Side-chain changes in a minibinder against a Tumebacillus ketosteroid isomerase-like protein

The target was a ketosteroid isomerase-like protein from Tumebacillus, possibly a single domain of it. The site spanned a helix, several strands and adjoining loops.

Target sequence: MNKTLIAELNLFLKRYEDATNSHDFAQVAELIAEDAIYWFTDSSCEGIAAIRAYFDQGWATVKEEVYSIRGVRWIAQSDTVSTCTYEFYWQGYIEGVLCEGGGRGTNVLVKQGGRWQIIHEHLSIEQK

Starting binder, 80 residues in three helices: HRSRRQLRRELREAREGYGRLSRLYRKAVRARRRRRRRGDDDEDDPNLAFLLRAAMIGMAIPNAMERLAREAAELAAALA

Here is the predicted structure of the unmutated complex.
Amino acid sequence: MNKTLIAELNLFLKRYEDATNSHDFAQVAELIAEDAIYWFTDSSCEGIAAIRAYFDQGWATVKEEVYSIRGVRWIAQSDTVSTCTYEFYWQGYIEGVLCEGGGRGTNVLVKQGGRWQIIHEHLSIEQK
Amino acid sequence: HRSRRQLRRELREAREGYGRLSRLYRKAVRARRRRRRRGDDDEDDPNLAFLLRAAMIGMAIPNAMERLAREAAELAAALA
Repeated sequence: MNKTLIAELNLFLKRYEDATNSHDFAQVAELIAEDAIYWFTDSSCEGIAAIRAYFDQGWATVKEEVYSIRGVRWIAQSDTVSTCTYEFYWQGYIEGVLCEGGGRGTNVLVKQGGRWQIIHEHLSIEQK
Repeated sequence: HRSRRQLRRELREAREGYGRLSRLYRKAVRARRRRRRRGDDDEDDPNLAFLLRAAMIGMAIPNAMERLAREAAELAAALA
């Protein structure tokens, strides 16, 4: 695996983590494809408008949300398409009470016009 | 360790937090049941979609409620 490519991909995920924690979808939108598809256990967000609504609702409901990505594995990669798995964790306040959650994610990225973008994210949740 | 005044404040806060989460969670569950029964996909409630996904992303609200109930029981025992 090319160390330069992996460093570039890890920087992209750090940007995604930082954009998510800015609580400003304009920053997140720069990192996802217009027609990206996000999957959750029993719902989906297809396209940037649906994904924006998901993020905006999350920040409106979970105050001071902190999101983190850990345990990243690049399981397939090339100069133009890459796929990773990871664990995610979040915490924040719902109705003034500290809550937390997390799970696993799989993301598919494409590089177009010199820029990596997420075309697909699939999250699953560990139930305790 | 903490004073009795501090313990009483913490107990009240845990009970009040539990109450707020319980009311929110029940509202979300009732709204989801109404939507399924009627087939109505109403997105006018901006928090409804997220609350439904909160149930989908795990038991974050029920887990916090369980934690608060346990803390309240421990605080009440310490004040007895």

All structures and binding effects described here were computed, not measured. Each mutant was made from and compared with the reference, meaning the best design up to that point. Changes always refer to binder residues.

The first mutant, N63R, replaced a helix 3 residue with no stable target contact. Predicted affinity was essentially unchanged, and the starting design stayed the reference. The arginine only grazed target E100.

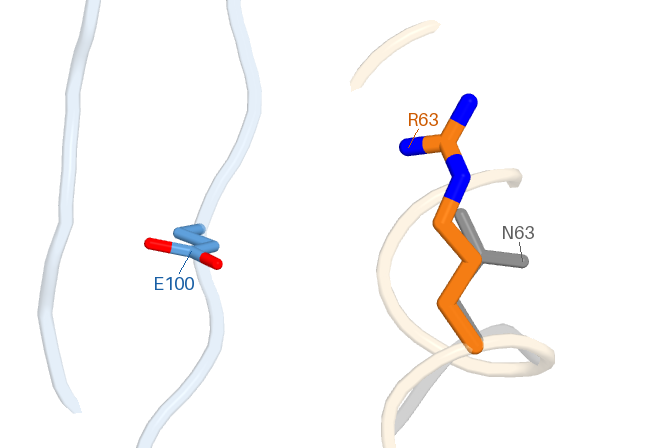
N63R near target E100, with the old side chain gray, the new one orange and target residues blue. Each close-up shows one of several predicted models, with close polar atoms joined by dashes; the text goes by what most predictions agree on, which may be fewer bonds.

In L48V/M56Y/N63R, L48 in helix 2 and N63 had lacked stable contacts, while M56 in helix 3 had brushed target I125. The calculation favored this mutant, which became the reference. Y56 packed against target F40, Y54, F88 and L123 and hydrogen-bonded to Y54. R63 bonded to the backbone of target E100, while V48 made no lasting contact. A ring settling among aromatic residues plausibly explained the gain, although M56Y was not tested alone.

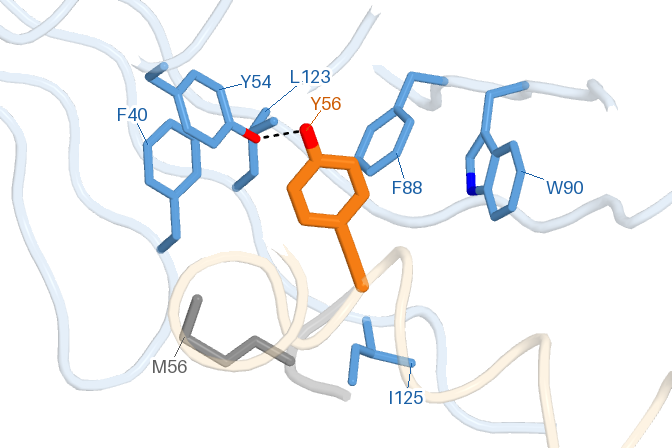
M56Y among target F40, Y54, F88, W90, L123 and I125, with the old binder laid onto the new pose.

I61V shortened a helix 3 side chain that rested on target I94. Predicted affinity decreased sharply, and no reliable binding pose emerged. Valine is just one carbon smaller, suggesting that this hydrophobic contact needed the full reach of isoleucine.

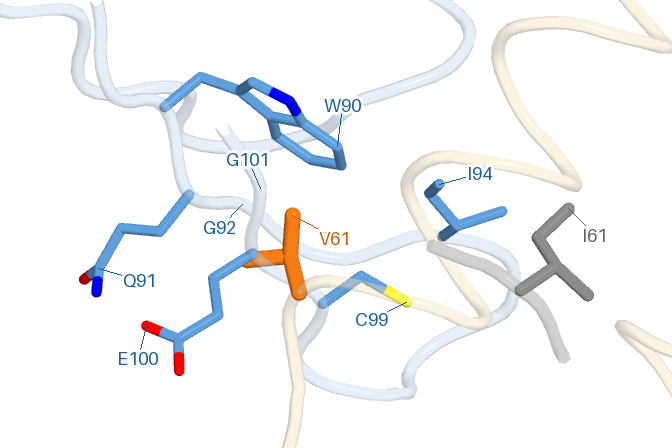
I61V laid onto the earlier pose, near target W90, I94 and C99.

R20S removed a helix 1 arginine that lay against target E95 and hydrogen-bonded to its backbone. It was strongly disfavored by the calculation, which could not place the binder with confidence. Serine was probably too short for either interaction.

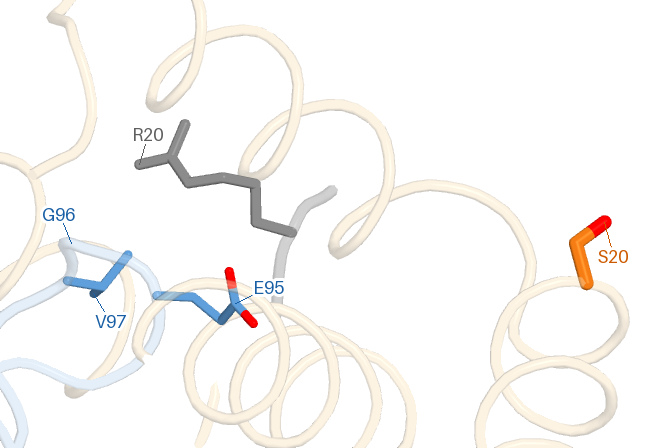
R20S laid onto the earlier pose, beside target E95, G96 and V97.

R53 in helix 2, which had a backbone hydrogen bond with target S43, was changed in R53A. This was expected to hurt greatly, and the pose became uncertain. Alanine retains the backbone, so that bond alone did not readily explain the result.

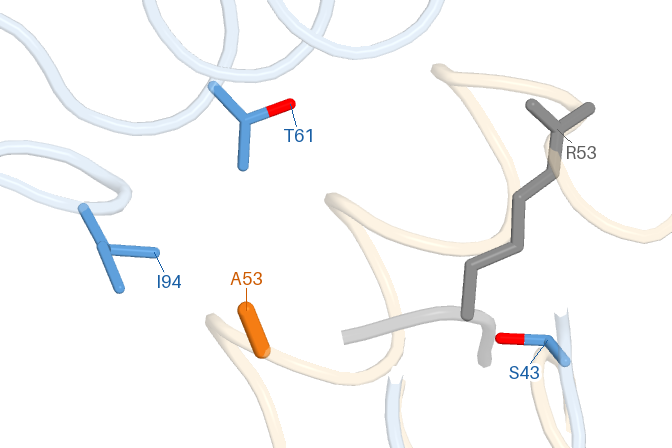
R53A laid onto the earlier pose, with target S43, T61 and I94.

L21F/F50Y/A55S altered L21 in helix 1 (on target I94, E95 and V97), F50 in helix 2 (on target Y54, Q57, G58 and T61) and loop residue A55 (grazing target T41 and I125). Predicted affinity fell steeply. F21 added target C99 and S55 hydrogen-bonded to target D42, but Y50 lost target Y54. The packing of R20 and I61 and the R63 bond also disappeared, so the larger side chains may have displaced the binder.

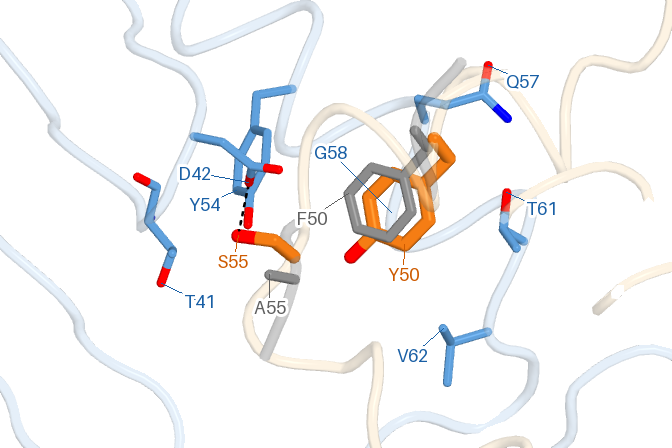
F50Y and A55S with target T41, D42, Y54, Q57, G58 and T61.

In L24K/N47Q/I61M, L24 in helix 1 had packed on target E95, N47 in helix 2 had hydrogen-bonded to target Q57 and T61, and I61 had touched target I94. The calculation heavily disfavored the combination and gave no dependable pose. The earlier sensitivity of position 61 made I61M a suspect, but the effects could not be separated.

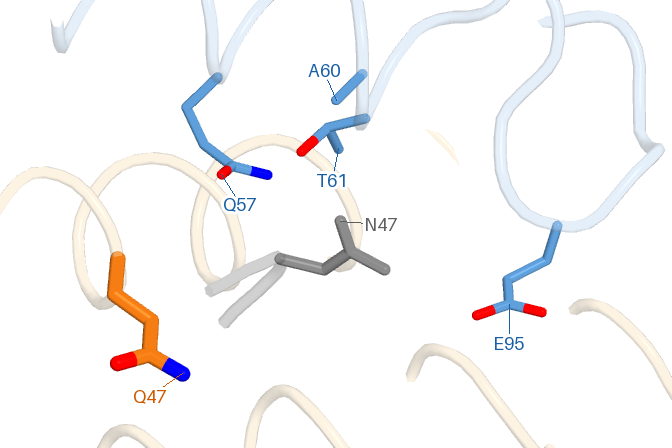
N47Q laid onto the earlier pose, near target Q57, A60, T61 and E95.

A55G removed the loop methyl group beside target T41 and I125. It was expected to help and was carried forward in the new reference. G55 itself only brushed T41, but L51 gained packing on target T61 and R53 on target Y54, while Y56 moved from target Y54 to W90. Glycine's small size and backbone freedom probably let its neighbors settle more favorably.

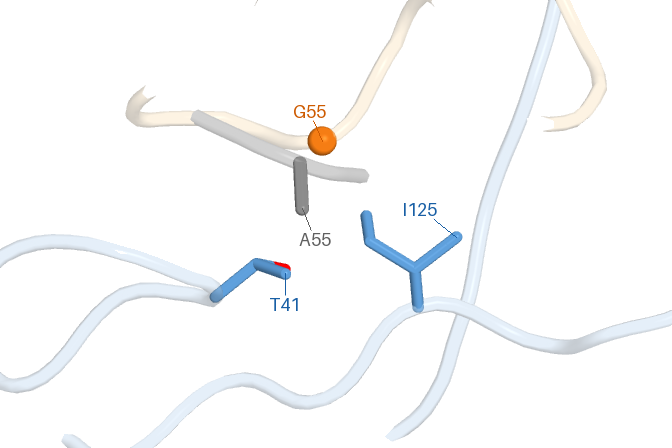
A55G beside target T41 and I125.

F50M/L52V/G55D changed the ring lying on the target helix, a helix 2 leucine grazing target D42, and the glycine near target T41. Predicted affinity decreased. M50 kept only target Q57, N47 lost its bond to that residue, and V52 still grazed D42. D55 brought a negative charge close to D42, so both repulsion and reduced packing could have contributed.

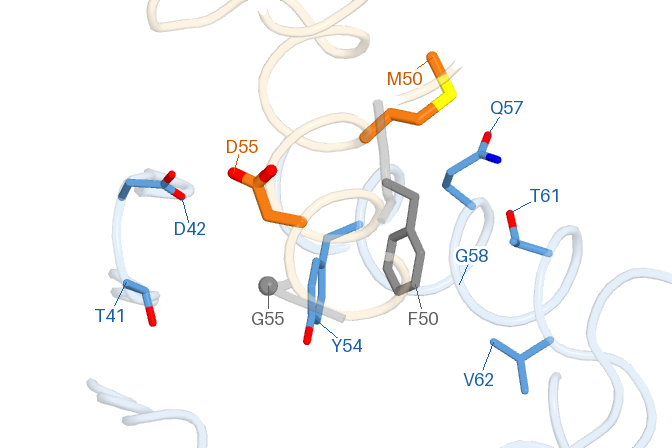
F50M and G55D with target T41, D42, Y54, Q57, G58 and T61.

R37E reversed a charge in helix 1 at a position without lasting target contact. The calculation was indifferent to it, and the reference was kept. E37 likewise stayed clear of the target, though L51 lost its packing on target T61.

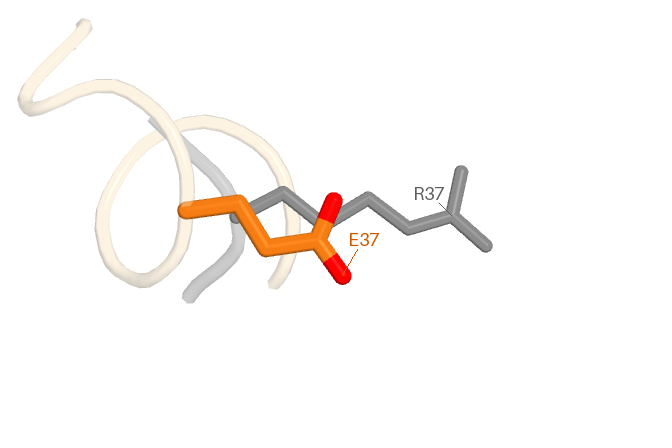
R37E, with no target residue close enough to be drawn.

L24Q/F50I/R67L replaced the leucine on target E95, the ring on the target helix, and a helix 3 arginine bonded to the backbone of target L98. A large decrease in affinity was predicted, with no trustworthy pose. Leucine cannot form a side-chain hydrogen bond and isoleucine lacks a flat face, but no single change could be blamed.

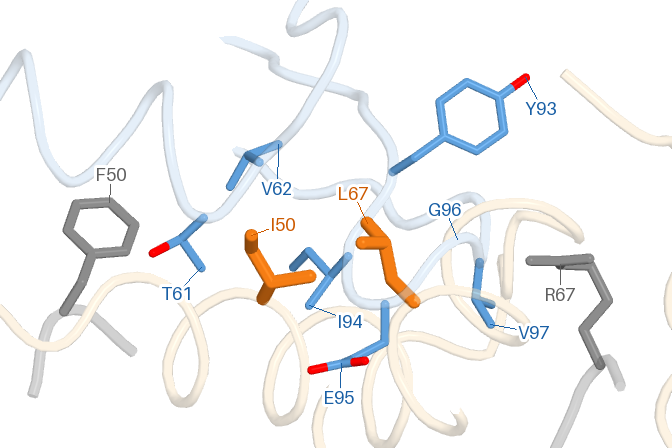
F50I and R67L laid onto the earlier pose, with target T61, V62, I94, E95 and V97.

N47Y exchanged the amide bonded to target Q57 and T61 for an aromatic ring. The change was disfavored by the calculation. Y47 still packed on T61 and reached target E95 with a new hydrogen bond, which apparently did not repay the two it gave up.

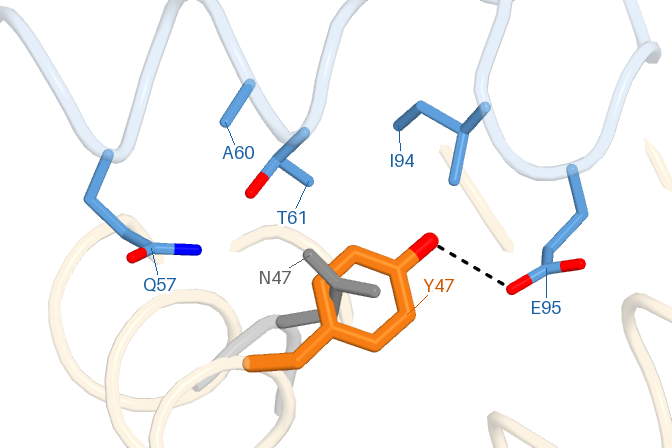
N47Y with target Q57, A60, T61, I94 and E95.

R53V acted on an arginine that by now packed on target S43 and Y54 and shared a backbone-to-backbone hydrogen bond with target D42. Predicted affinity dropped markedly, and the binder had no well-defined placement. The short, branched valine probably could not reproduce that packing.

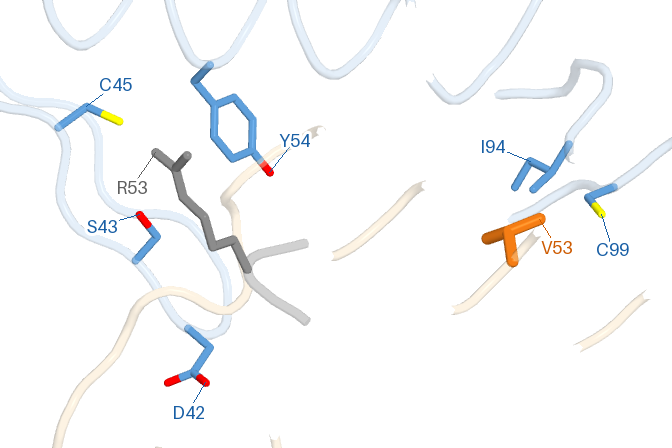
R53V laid onto the earlier pose, near target D42, S43, C45 and Y54.

In L52Y/Y56F/I61D, L52 had grazed target D42, Y56 had packed on and hydrogen-bonded to target W90, and I61 had rested on target I94. The set was expected to hurt severely and yielded no credible pose. It added bulk, removed a hydroxyl and put charge at a hydrophobic contact, any of which might have mattered.

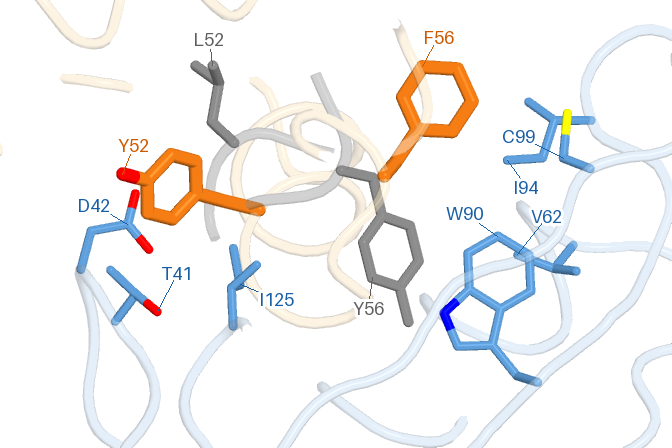
Y56F and L52Y with target T41, D42, V62, W90, I94 and I125.

R53L put a larger hydrophobic residue in place of the arginine on target S43 and Y54. The calculation strongly disfavored it, again without a reliable pose. Since alanine, valine and leucine all fared alike, the position seemed to need arginine's length or charged tip.

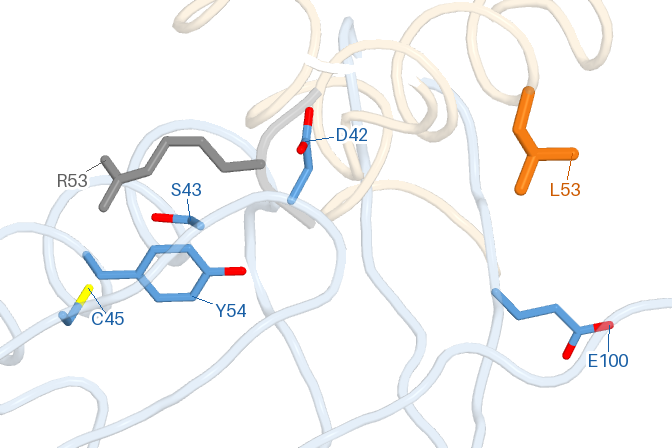
R53L laid onto the earlier pose, near target D42, S43, C45 and Y54.

R35V changed another helix 1 arginine lacking stable contact. It was expected neither to help nor to hurt and was not adopted. V35 also remained off the interface, and new packing of binder M59 on target E126 brought no evident benefit.

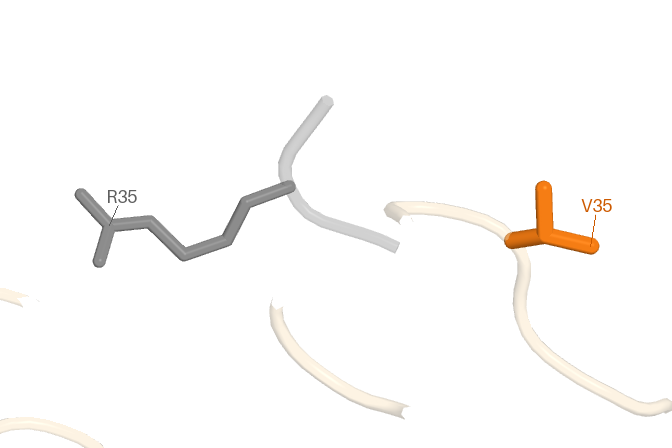
R35V, with the old binder laid onto the new pose and no target residue close enough to be drawn.

R63Q neutralized a side chain that now only brushed target K128. Predicted affinity stayed about level, leaving the reference in place. Q63 grazed target E100 and L51 lost target T61, while G55 gained backbone hydrogen bonds with target T41 and D42, and Y56 with T41. Position 63 thus appeared peripheral.

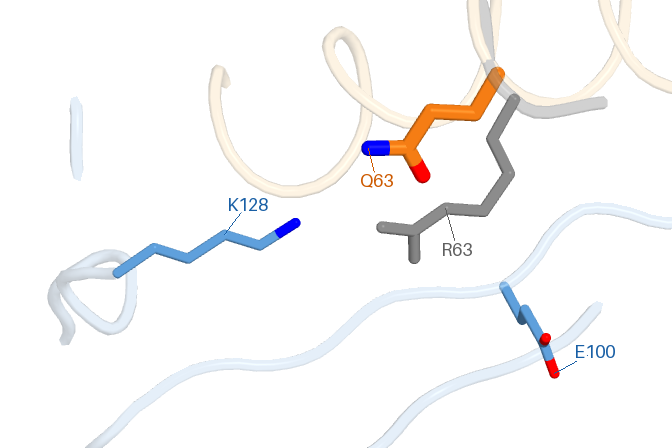
R63Q near target E100 and K128.

R20K/P46K/N47Y replaced the arginine on target E95, a helix 2 proline grazing target Q57 and T61, and the asparagine bonded to those two. Predicted affinity decreased greatly. K20 only brushed E95, K46 had no stable contact, Y47 again bonded to E95, and R53 lost target Y54. N47Y alone had cost less, implicating one or both lysines as well.

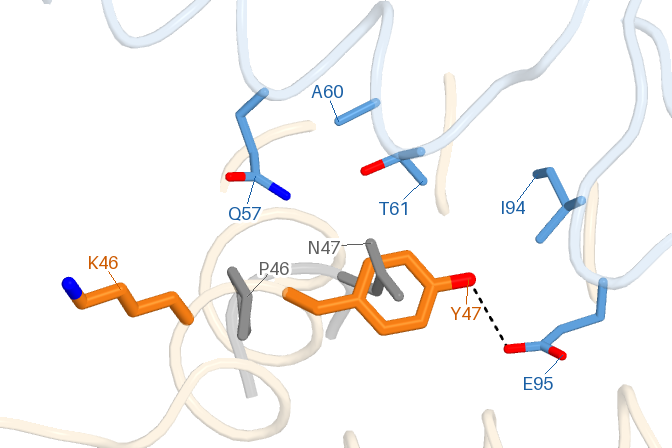
N47Y and P46K with target Q57, A60, T61, I94 and E95.

The best design overall was L48V/A55G/M56Y/N63R, which the calculation favored over the start by a wide margin and modelled with a confident interface.

Final binder: HRSRRQLRRELREAREGYGRLSRLYRKAVRARRRRRRRGDDDEDDPNVAFLLRAGYIGMAIPRAMERLAREAAELAAALA

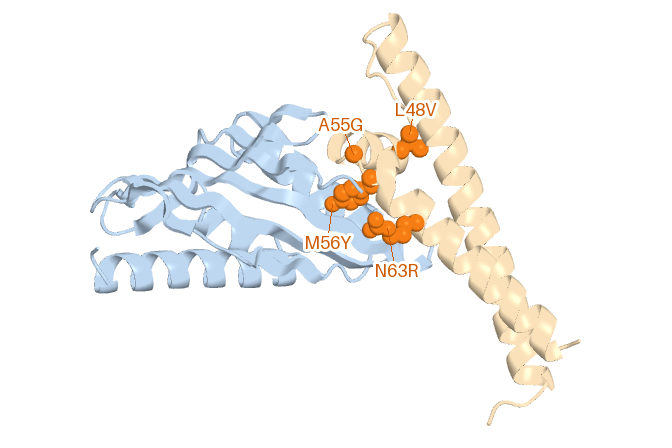
The whole final complex, with the target pale blue, the binder pale orange and side chains that differ from the start as orange spheres.

For this target, the predictions favored hydrophobic packing supported by precisely placed hydrogen bonds. Around target I94 to L98, single changes supported isoleucine at binder position 61 and arginine at 20, while L21, L24, R67 and L68 supplied further contacts. The target helix suited a short amide at binder position 47 and, on evidence from combined changes, phenylalanine at 50. Near target T41 to S43, the calculation preferred arginine at binder position 53 and glycine at 55, followed by a tyrosine at 56 that could pack on and bond to target W90. Positions 35, 37 and 63 tolerated the changes tried. The predictions argued against shortening binder residues 20 or 61, a hydrophobic residue at 53, tyrosine at 47 and, less certainly, negative charge beside target D42.